Mutational analysis of a nanobody designed against a BrnT family toxin

The starting design was a 122-residue nanobody (VHH), modelled with all three of its binding loops (CDRs) against a bacterial BrnT family toxin. All structures and binding effects described here were inferred by computation, and none was observed in an experiment.

Target sequence: MDIELDTEKDAINRAKHGFPLALGLIVLENRVGDVADPREYVSEFGTEYRRLAFGMIGGRLFVCVYTMRGETYRLISVRKANKREQRTWLR

Starting design: QVQLAESGGGLVQAGGSLRLSCAASGRTFYAVLVGWFRQAPGKERDFVAGIRSLGGKTYYADSVKGRFTITRDNYKNTLYLQMDSLKPEDTAVYYCKGSFIDLETYQEEDVWGQGTLVTVSS

Structure prediction before any mutation:
């Protein structure tokens, strides 16, 4: 499993969510769910298809947003799951 | 807080071998990347070898490839550096370094050990 942690994305995630982007590695390793993001992300560099991985860290459910480039996971963000997501994945 | 403790340094003749150990202790943590750096007198601290927790991928400085081997014992929470075919230019203080996520705070910390001296005589 190859992982890419972009320094700019890490800085954004720390500012927006209060967590290092590397926390997403733990989410991926301990996934309880992985679904496609139904939204399309279009940029000047093309269409990006994202996925949401859900995983437990220290008794808390987290969400890692990522995209695939070949076999490499490119982590985009990591945050705590909201209450709706908790109900979906933590029955 | 995670703490790192190195051991295994010493005096060895050129061509010899030495094995360094780095024991990690502390609260519940996830090791992202752990590795070894070295600092020769009057020089900057240089990367030697590293190992990523996820996937176990290893990384080596060109100067040590084929001579040094980094390994990890997850049961003992211990990082090893096997140093073979040692040269006088390998003389340095060797430091263990880790990047850890605290599983209670979800924050990343970089931690350095105190260092262990390796002297390679000709």
């Amino acid at each position: 499993m190859d992982i890419e942690l972009d320094t700019e994305k890490d800085a954004i995630n720390r500012a927006k969510h209060g967590f290092p982007l590397a926390l997403g590695l733990i989410v991926l390793e301990n996934r309880v769910g992985d679904v496609a993001d139904p939204r399309e992300y279009v940029s000047e560099f093309g269409t990006e298809y994202r996925r949401l991985a859900f995983g437990m860290i220290g008794g808390r459910l987290f969400v890692c947003v990522y995209t695939m480039r070949g076999e490499t996971y490119r982590l985009i963000s990591v945050r705590k799951a909201n209450k709706r997501e908790q109900r979906t994945w933590l029955r | 807080q995670v703490q790192l403790a190195e051991s295994g340094g010493g005096l060895v003749q050129a061509g010899g071998s030495l094995r360094l150990s780095c024991a990690a202790s502390g609260r519940t943590f996830y090791a992202v990347l752990v590795g070894w750096f070295r600092q020769a007198p009057g020089k900057e601290r240089d990367f030697v070898a590293g190992i990523r927790s996820l996937g176990g991928k290893t990384y080596y400085a060109d100067s040590v490839k084929g001579r040094f081997t980094i390994t990890r014992d997850n049961y003992k929470n211990t990082l090893y550096l096997q140093m073979d075919s040692l040269k006088p230019e390998d003389t340095a203080v060797y430091y263990c370094k880790g990047s850890f996520i605290d599983l209670e705070t979800y924050q990343e910390e970089d931690v350095w050990g105190q260092g262990t001296l390796v002297t390679v005589s000709s």

Nanobody residues are numbered sequentially, not by an antibody scheme. In CDR1, Tyr30 lay against target Ile26 and hydrogen-bonded to Glu29, while Val32 met target Ala22. Leu54 of CDR2 covered target Met1, Ile3, Leu25 and Glu29. In CDR3, Ile101 rested on the target's helical Ala22, Leu23 and Ile26, and Tyr106 sat among target Phe19, Leu23, Ile57 and Phe62, hydrogen-bonding to the Ile57 backbone. Gln107 bonded to the backbone of target Gly18, and Glu108 lay against target Pro20 and formed a salt bridge with Arg14.

Variant 1. Y30W replaced the CDR1 tyrosine that contacted target Ile26 and Glu29. The predicted verdict was beneficial, and the variant became the running best. Trp30 kept the hydrogen bond to Glu29 and packed against target Leu25, Ile26 and Glu29. The larger indole probably covered more of the helix while still supplying a hydrogen-bond donor.

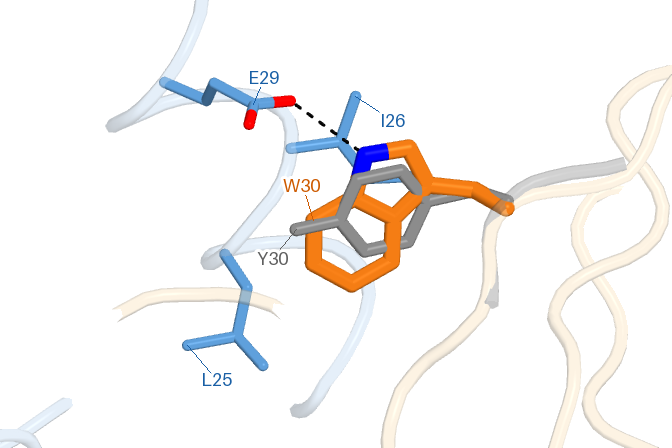
Y30W beside target Leu25, Ile26 and Glu29, with the old side chain in gray, the new one in orange and target residues in blue. Here and below, any dashes link polar atoms that lie close in one sampled model; the text counts only contacts that most of the models share.

Variant 2. W30I, L54I and Y106L altered one residue in each loop: Trp30 on the target helix, Leu54 near target Ile3 and Leu25, and Tyr106 beside target Phe19 and Phe62. As a result, predicted affinity fell sharply. No reliable pose emerged. Removing two aromatic rings and their hydrogen bonds may have been costly, but the mutations could not be judged separately.

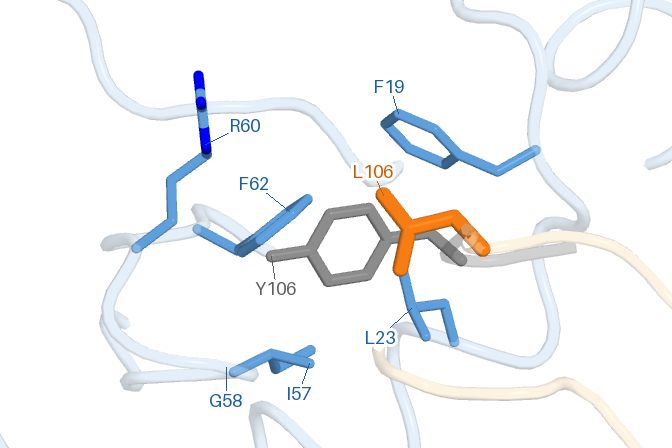
Y106L with target Phe19, Leu23, Ile57 and Phe62.

Variant 3. R52V, L54R and Y106M changed Arg52, which grazed target Leu5 and Leu25, together with Leu54 and Tyr106 on their largely nonpolar patches. The set amounted to a major downgrade in predicted binding, and the binder could not be placed with confidence. A charge at 54 and the missing ring at 106 were both plausible causes.

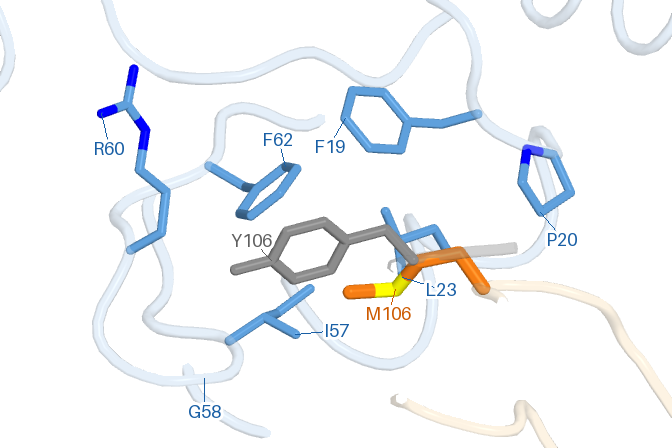
Y106M with target Phe19, Leu23, Ile57 and Phe62.

Variant 4. G55D added a side chain to a CDR2 glycine that only brushed target Met1. Modelled binding under G55D was severely impaired. The pose was uncertain, but a carboxylate may have been poorly suited to a spot beside nonpolar Met1 and acidic Asp2 of the target.

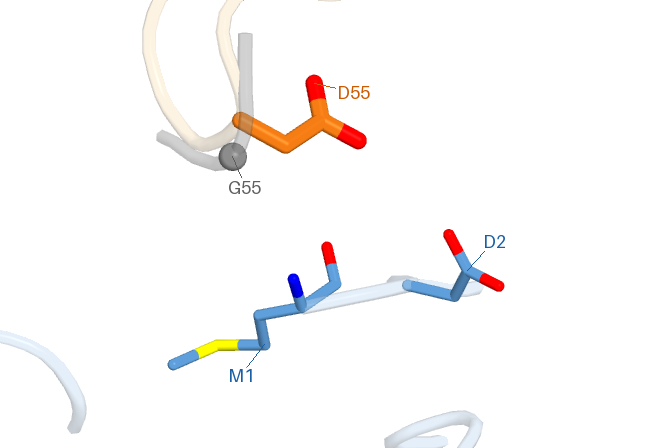
G55D beside target Met1 and Asp2.

Variant 5. L103R replaced a CDR3 leucine in faint contact with target Ile26, Ile57 and Gly58. It was predicted to be strongly unfavorable for binding and gave no dependable pose. The leucine's sparse contacts did little to explain this, although a charge near two isoleucines may have been hard to accommodate.

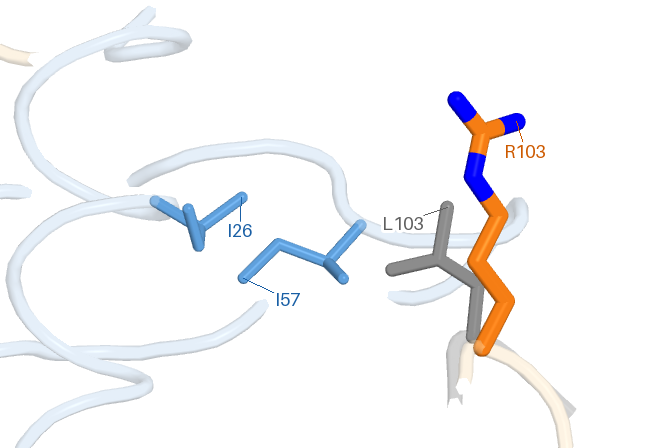
L103R near target Ile26 and Ile57.

Variant 6. S53R lengthened a CDR2 serine that had no persistent contact with the target. The variant outperformed the running best in the predictions and replaced it. Arg53 formed a salt bridge with target Glu29, and binder Arg52 gained a hydrogen bond to the backbone of target Ile3. The long cationic side chain apparently reached a charge that serine had left unpaired.

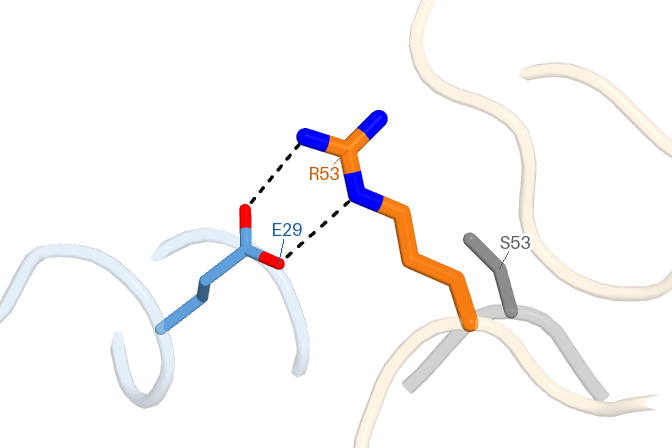
S53R with target Glu29.

Variant 7. W30Y restored the original residue in place of the tryptophan on target Leu25, Ile26 and Glu29. The computed verdict was detrimental. Tyr30 retained the hydrogen bond and the contacts with Leu25 and Ile26, but no longer packed against Glu29. This again suggested that the broader ring was worth its extra surface.

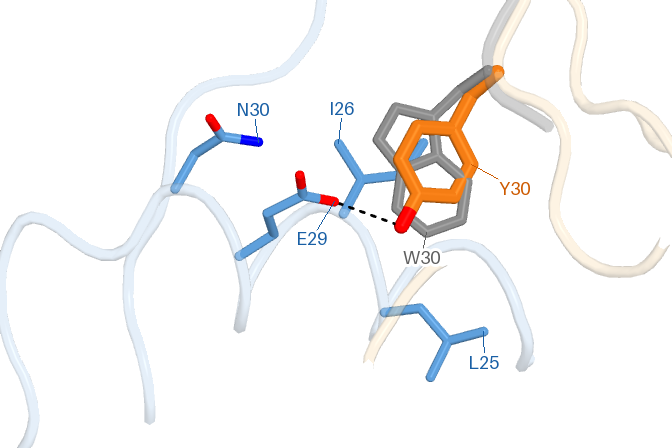
W30Y with target Leu25, Ile26, Glu29 and Asn30.

Variant 8. L54G removed the CDR2 side chain that now lay on target Ile3, Leu25 and Glu29. Predicted affinity decreased steeply as a result. Gly54 only skimmed target Met1, Asp2 and Leu25, probably leaving unfilled the hydrophobic space that leucine had occupied.

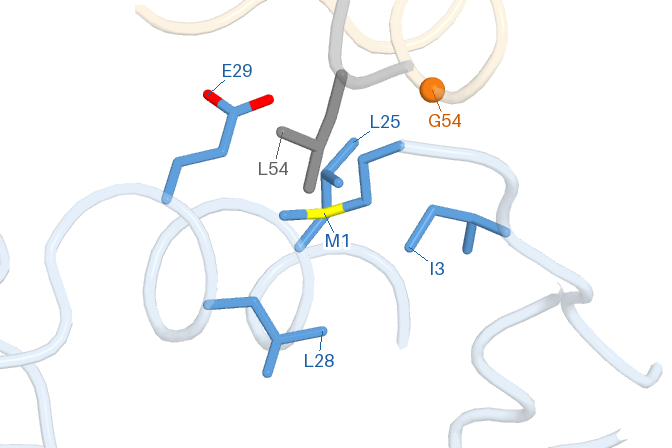
L54G with target Met1, Ile3, Leu25, Leu28 and Glu29.

Variant 9. R53L exchanged the arginine paired with target Glu29 for a leucine. This was a large downgrade to modelled binding. Leu53 made no lasting contact, and binder Trp30 lost its packing on target Leu25 and Ile26 and its bond to Glu29, while binder Phe29 came to rest on Ile26. The cost therefore seemed to include a disturbed CDR1 as well as the missing salt bridge.

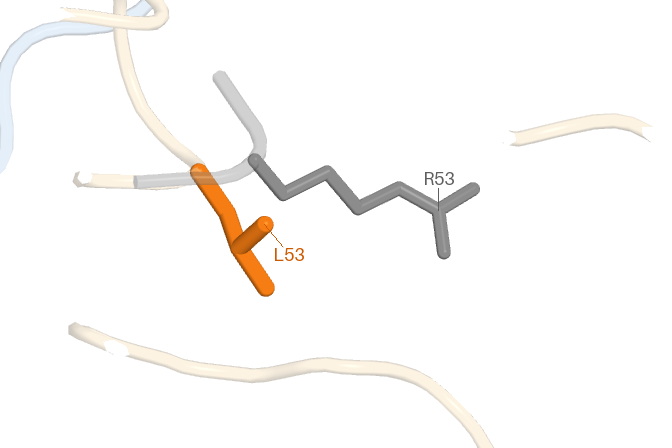
R53L, with the old binder superimposed on the new pose and no target residue near enough to be drawn.

Variant 10. Y106S shortened the CDR3 tyrosine that contacted target Phe19, Leu23, Ile57, Arg60 and Phe62 and bonded to the Ile57 backbone. Predicted binding was greatly impaired. The binder adopted a different pose, with Ser106 hydrogen-bonded to target Asp10 and the Ala22 backbone. A hydroxyl without the ring was apparently unable to hold the original site.

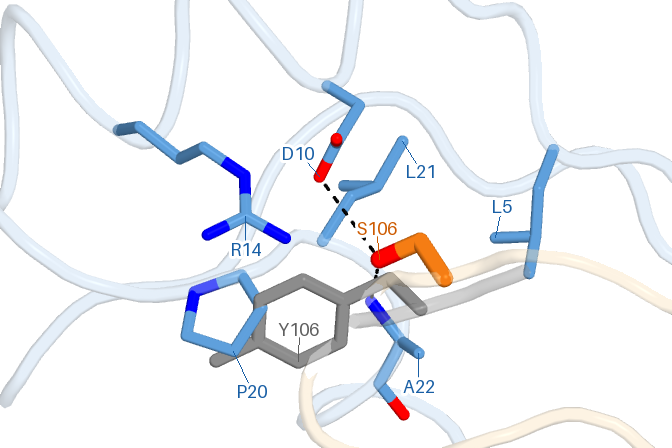
Y106S with target Asp10, Arg14, Pro20 and Ala22, the old binder superimposed on the new pose.

Variant 11. Y106W put a larger aromatic residue in the same pocket beside target Phe19 and Phe62. It was computed to be highly unfavorable for binding, and no convincing pose was found. The indole may have been too bulky, or unable to reproduce the tyrosine's bond to the target backbone.

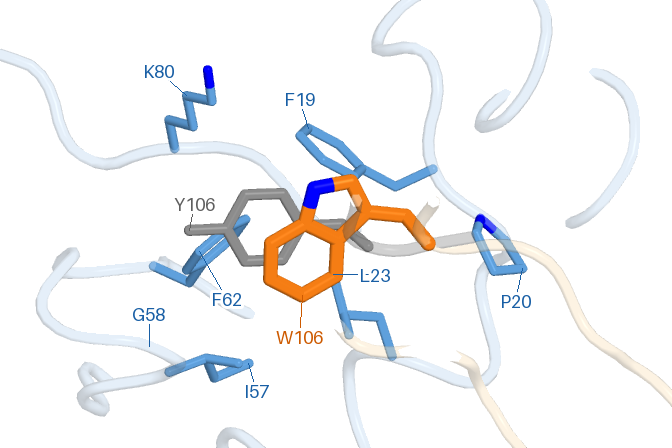
Y106W with target Phe19, Leu23, Ile57 and Phe62.

Variant 12. Y106P replaced that pocket-filling tyrosine with proline. The variant fell far short of the running best in predicted binding and lacked a trustworthy pose. Proline offered neither reach nor a donor, and may have distorted CDR3. Together, the substitutions at 106 suggested a need for both tyrosine's shape and its hydroxyl.

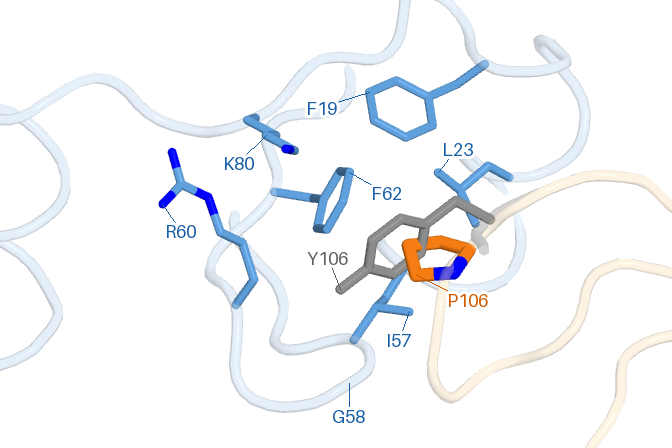
Y106P with target Phe19, Leu23, Ile57 and Phe62.

Variant 13. L33I, V34M and G55W changed two CDR1 residues without steady target contacts and the CDR2 glycine that grazed target Met1. The predicted verdict was beneficial, and all three were carried forward. Ile33 and Met34 stayed off the interface, whereas Trp55 packed against target Met1, Ile3 and Tyr73. Binder Arg52 traded its backbone bond to target Ile3 for packing on that residue and a salt bridge with Asp2, which binder Lys57 also came to lie against. Burial of nonpolar surface by Trp55 was the likeliest explanation, though it was not tested alone.

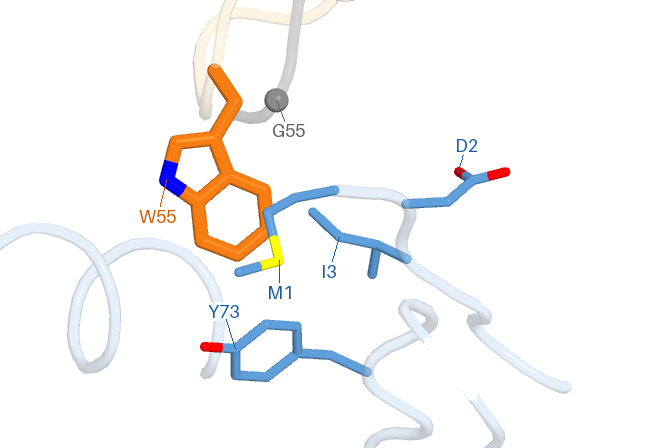
G55W with target Met1, Asp2, Ile3 and Tyr73.

Variant 14. L54F enlarged the leucine now seated on target Ile3, Leu25, Leu28 and Glu29. As a result, expected affinity decreased. Phe54 kept the other contacts but lost Leu25, and binder Arg52 no longer packed on target Ile3. The flat ring probably fitted this space less closely than the branched leucine.

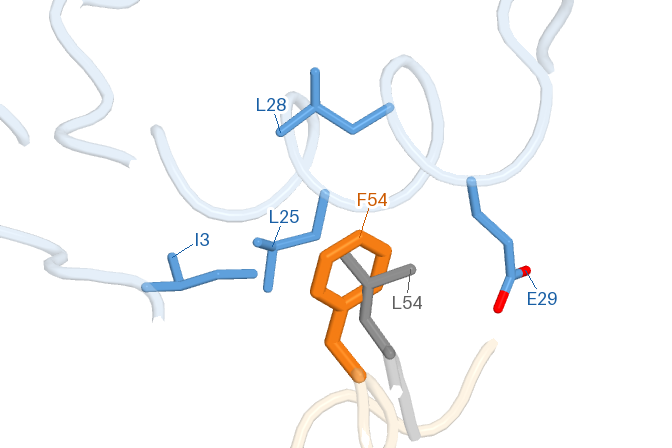
L54F with target Ile3, Leu25, Leu28 and Glu29.

Variant 15. R52V, K57N and E108V neutralized three binder charges: Arg52 and Lys57, both paired with target Asp2, and Glu108, paired with target Arg14. The combination was a severe downgrade to predicted binding. Val52 had no stable contact, Asn57 bonded to the backbone of target Met1, and Val108 retained only target Pro20. Binder Leu54 also left target Leu25. The lost salt bridges probably mattered, but their individual shares were unresolved.

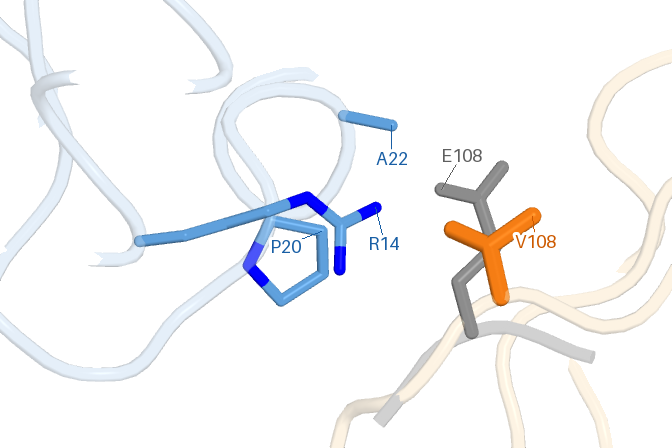
E108V with target Arg14, Pro20 and Ala22.

Variant 16. L54K, L103E and Q107Y replaced Leu54 on target Ile3, Leu25, Leu28 and Glu29, Leu103 near target Ile26 and Ile57, and Gln107, which bonded to the target Gly18 backbone. Modelled binding was heavily impaired, and the pose was unresolved. Two charges introduced beside nonpolar surfaces offered one explanation, although Q107Y could also have contributed.

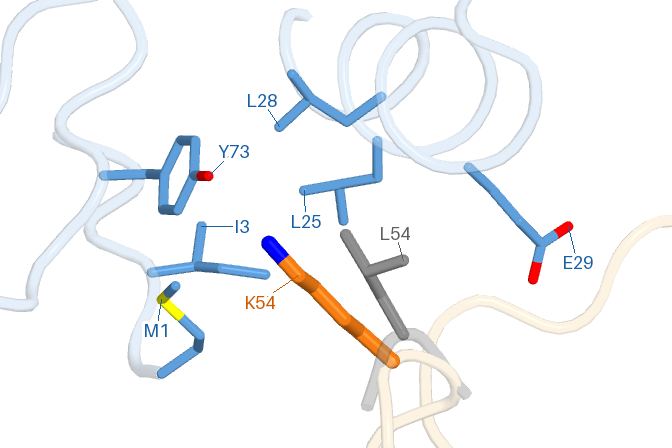
L54K with target Ile3, Leu25, Leu28 and Glu29, the variant superimposed on the earlier design's pose.

Variant 17. W55G, Y59S and L103Y changed Trp55 on target Met1, Ile3 and Tyr73, Tyr59 at the fringe of target Asp2, and Leu103, lightly touching target Ile26, Ile57 and Gly58. Together they were predicted to be very unfavorable for binding. Tyr103 packed on Ile26 and Ile57, but Gly55 merely brushed Met1 and Ser59 had no steady contact. Binder Arg52 also lost target Asp2 and Ile3, and binder Leu54 lost target Leu28. A loosened CDR2 seemed to outweigh any gain at 103, though no mutation was isolated.

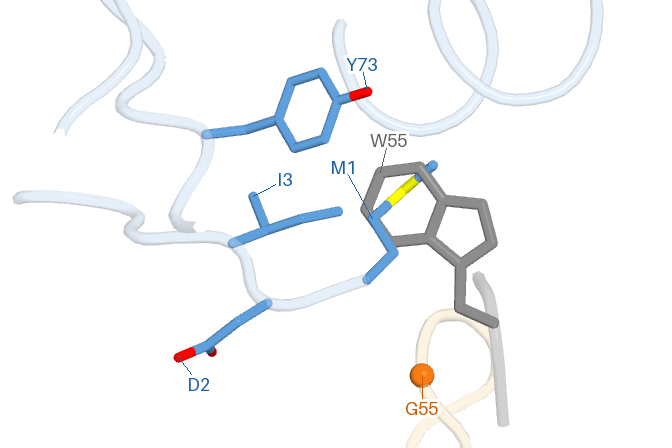
W55G with target Met1, Asp2, Ile3 and Tyr73.

The best design overall was variant 13, which carried Y30W, L33I, V34M, S53R and G55W. It was predicted to bind far better than the starting design, with moderate confidence in the modelled interface.

Final design: QVQLAESGGGLVQAGGSLRLSCAASGRTFWAVIMGWFRQAPGKERDFVAGIRRLWGKTYYADSVKGRFTITRDNYKNTLYLQMDSLKPEDTAVYYCKGSFIDLETYQEEDVWGQGTLVTVSS

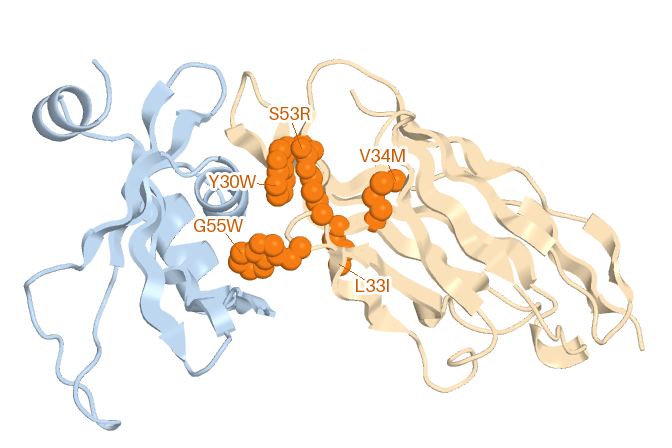
The final complex, with the target in pale blue, the binder in pale orange and the side chains that differ from the start as orange spheres.

The predictions favored a binder that covered this target's nonpolar patches with closely fitting side chains and paired with the charges beside them. They favored tyrosine at 106, among target Phe19, Leu23, Ile57 and Phe62, and leucine at 54, on target Ile3, Leu25, Leu28 and Glu29. Tryptophan was preferred at 30, on the target helix, and probably at 55, against target Met1, Ile3 and Tyr73. Arginine at 53 suited target Glu29, and group evidence supported keeping Arg52 and Lys57 opposite target Asp2 and Glu108 opposite target Arg14. Binder Val32, Ile101 and Gln107 completed the interface but were never varied alone. The predictions argued against smaller or larger residues at 54 and 106, leucine at 53, an acidic residue at 55, and a charge in place of Leu103.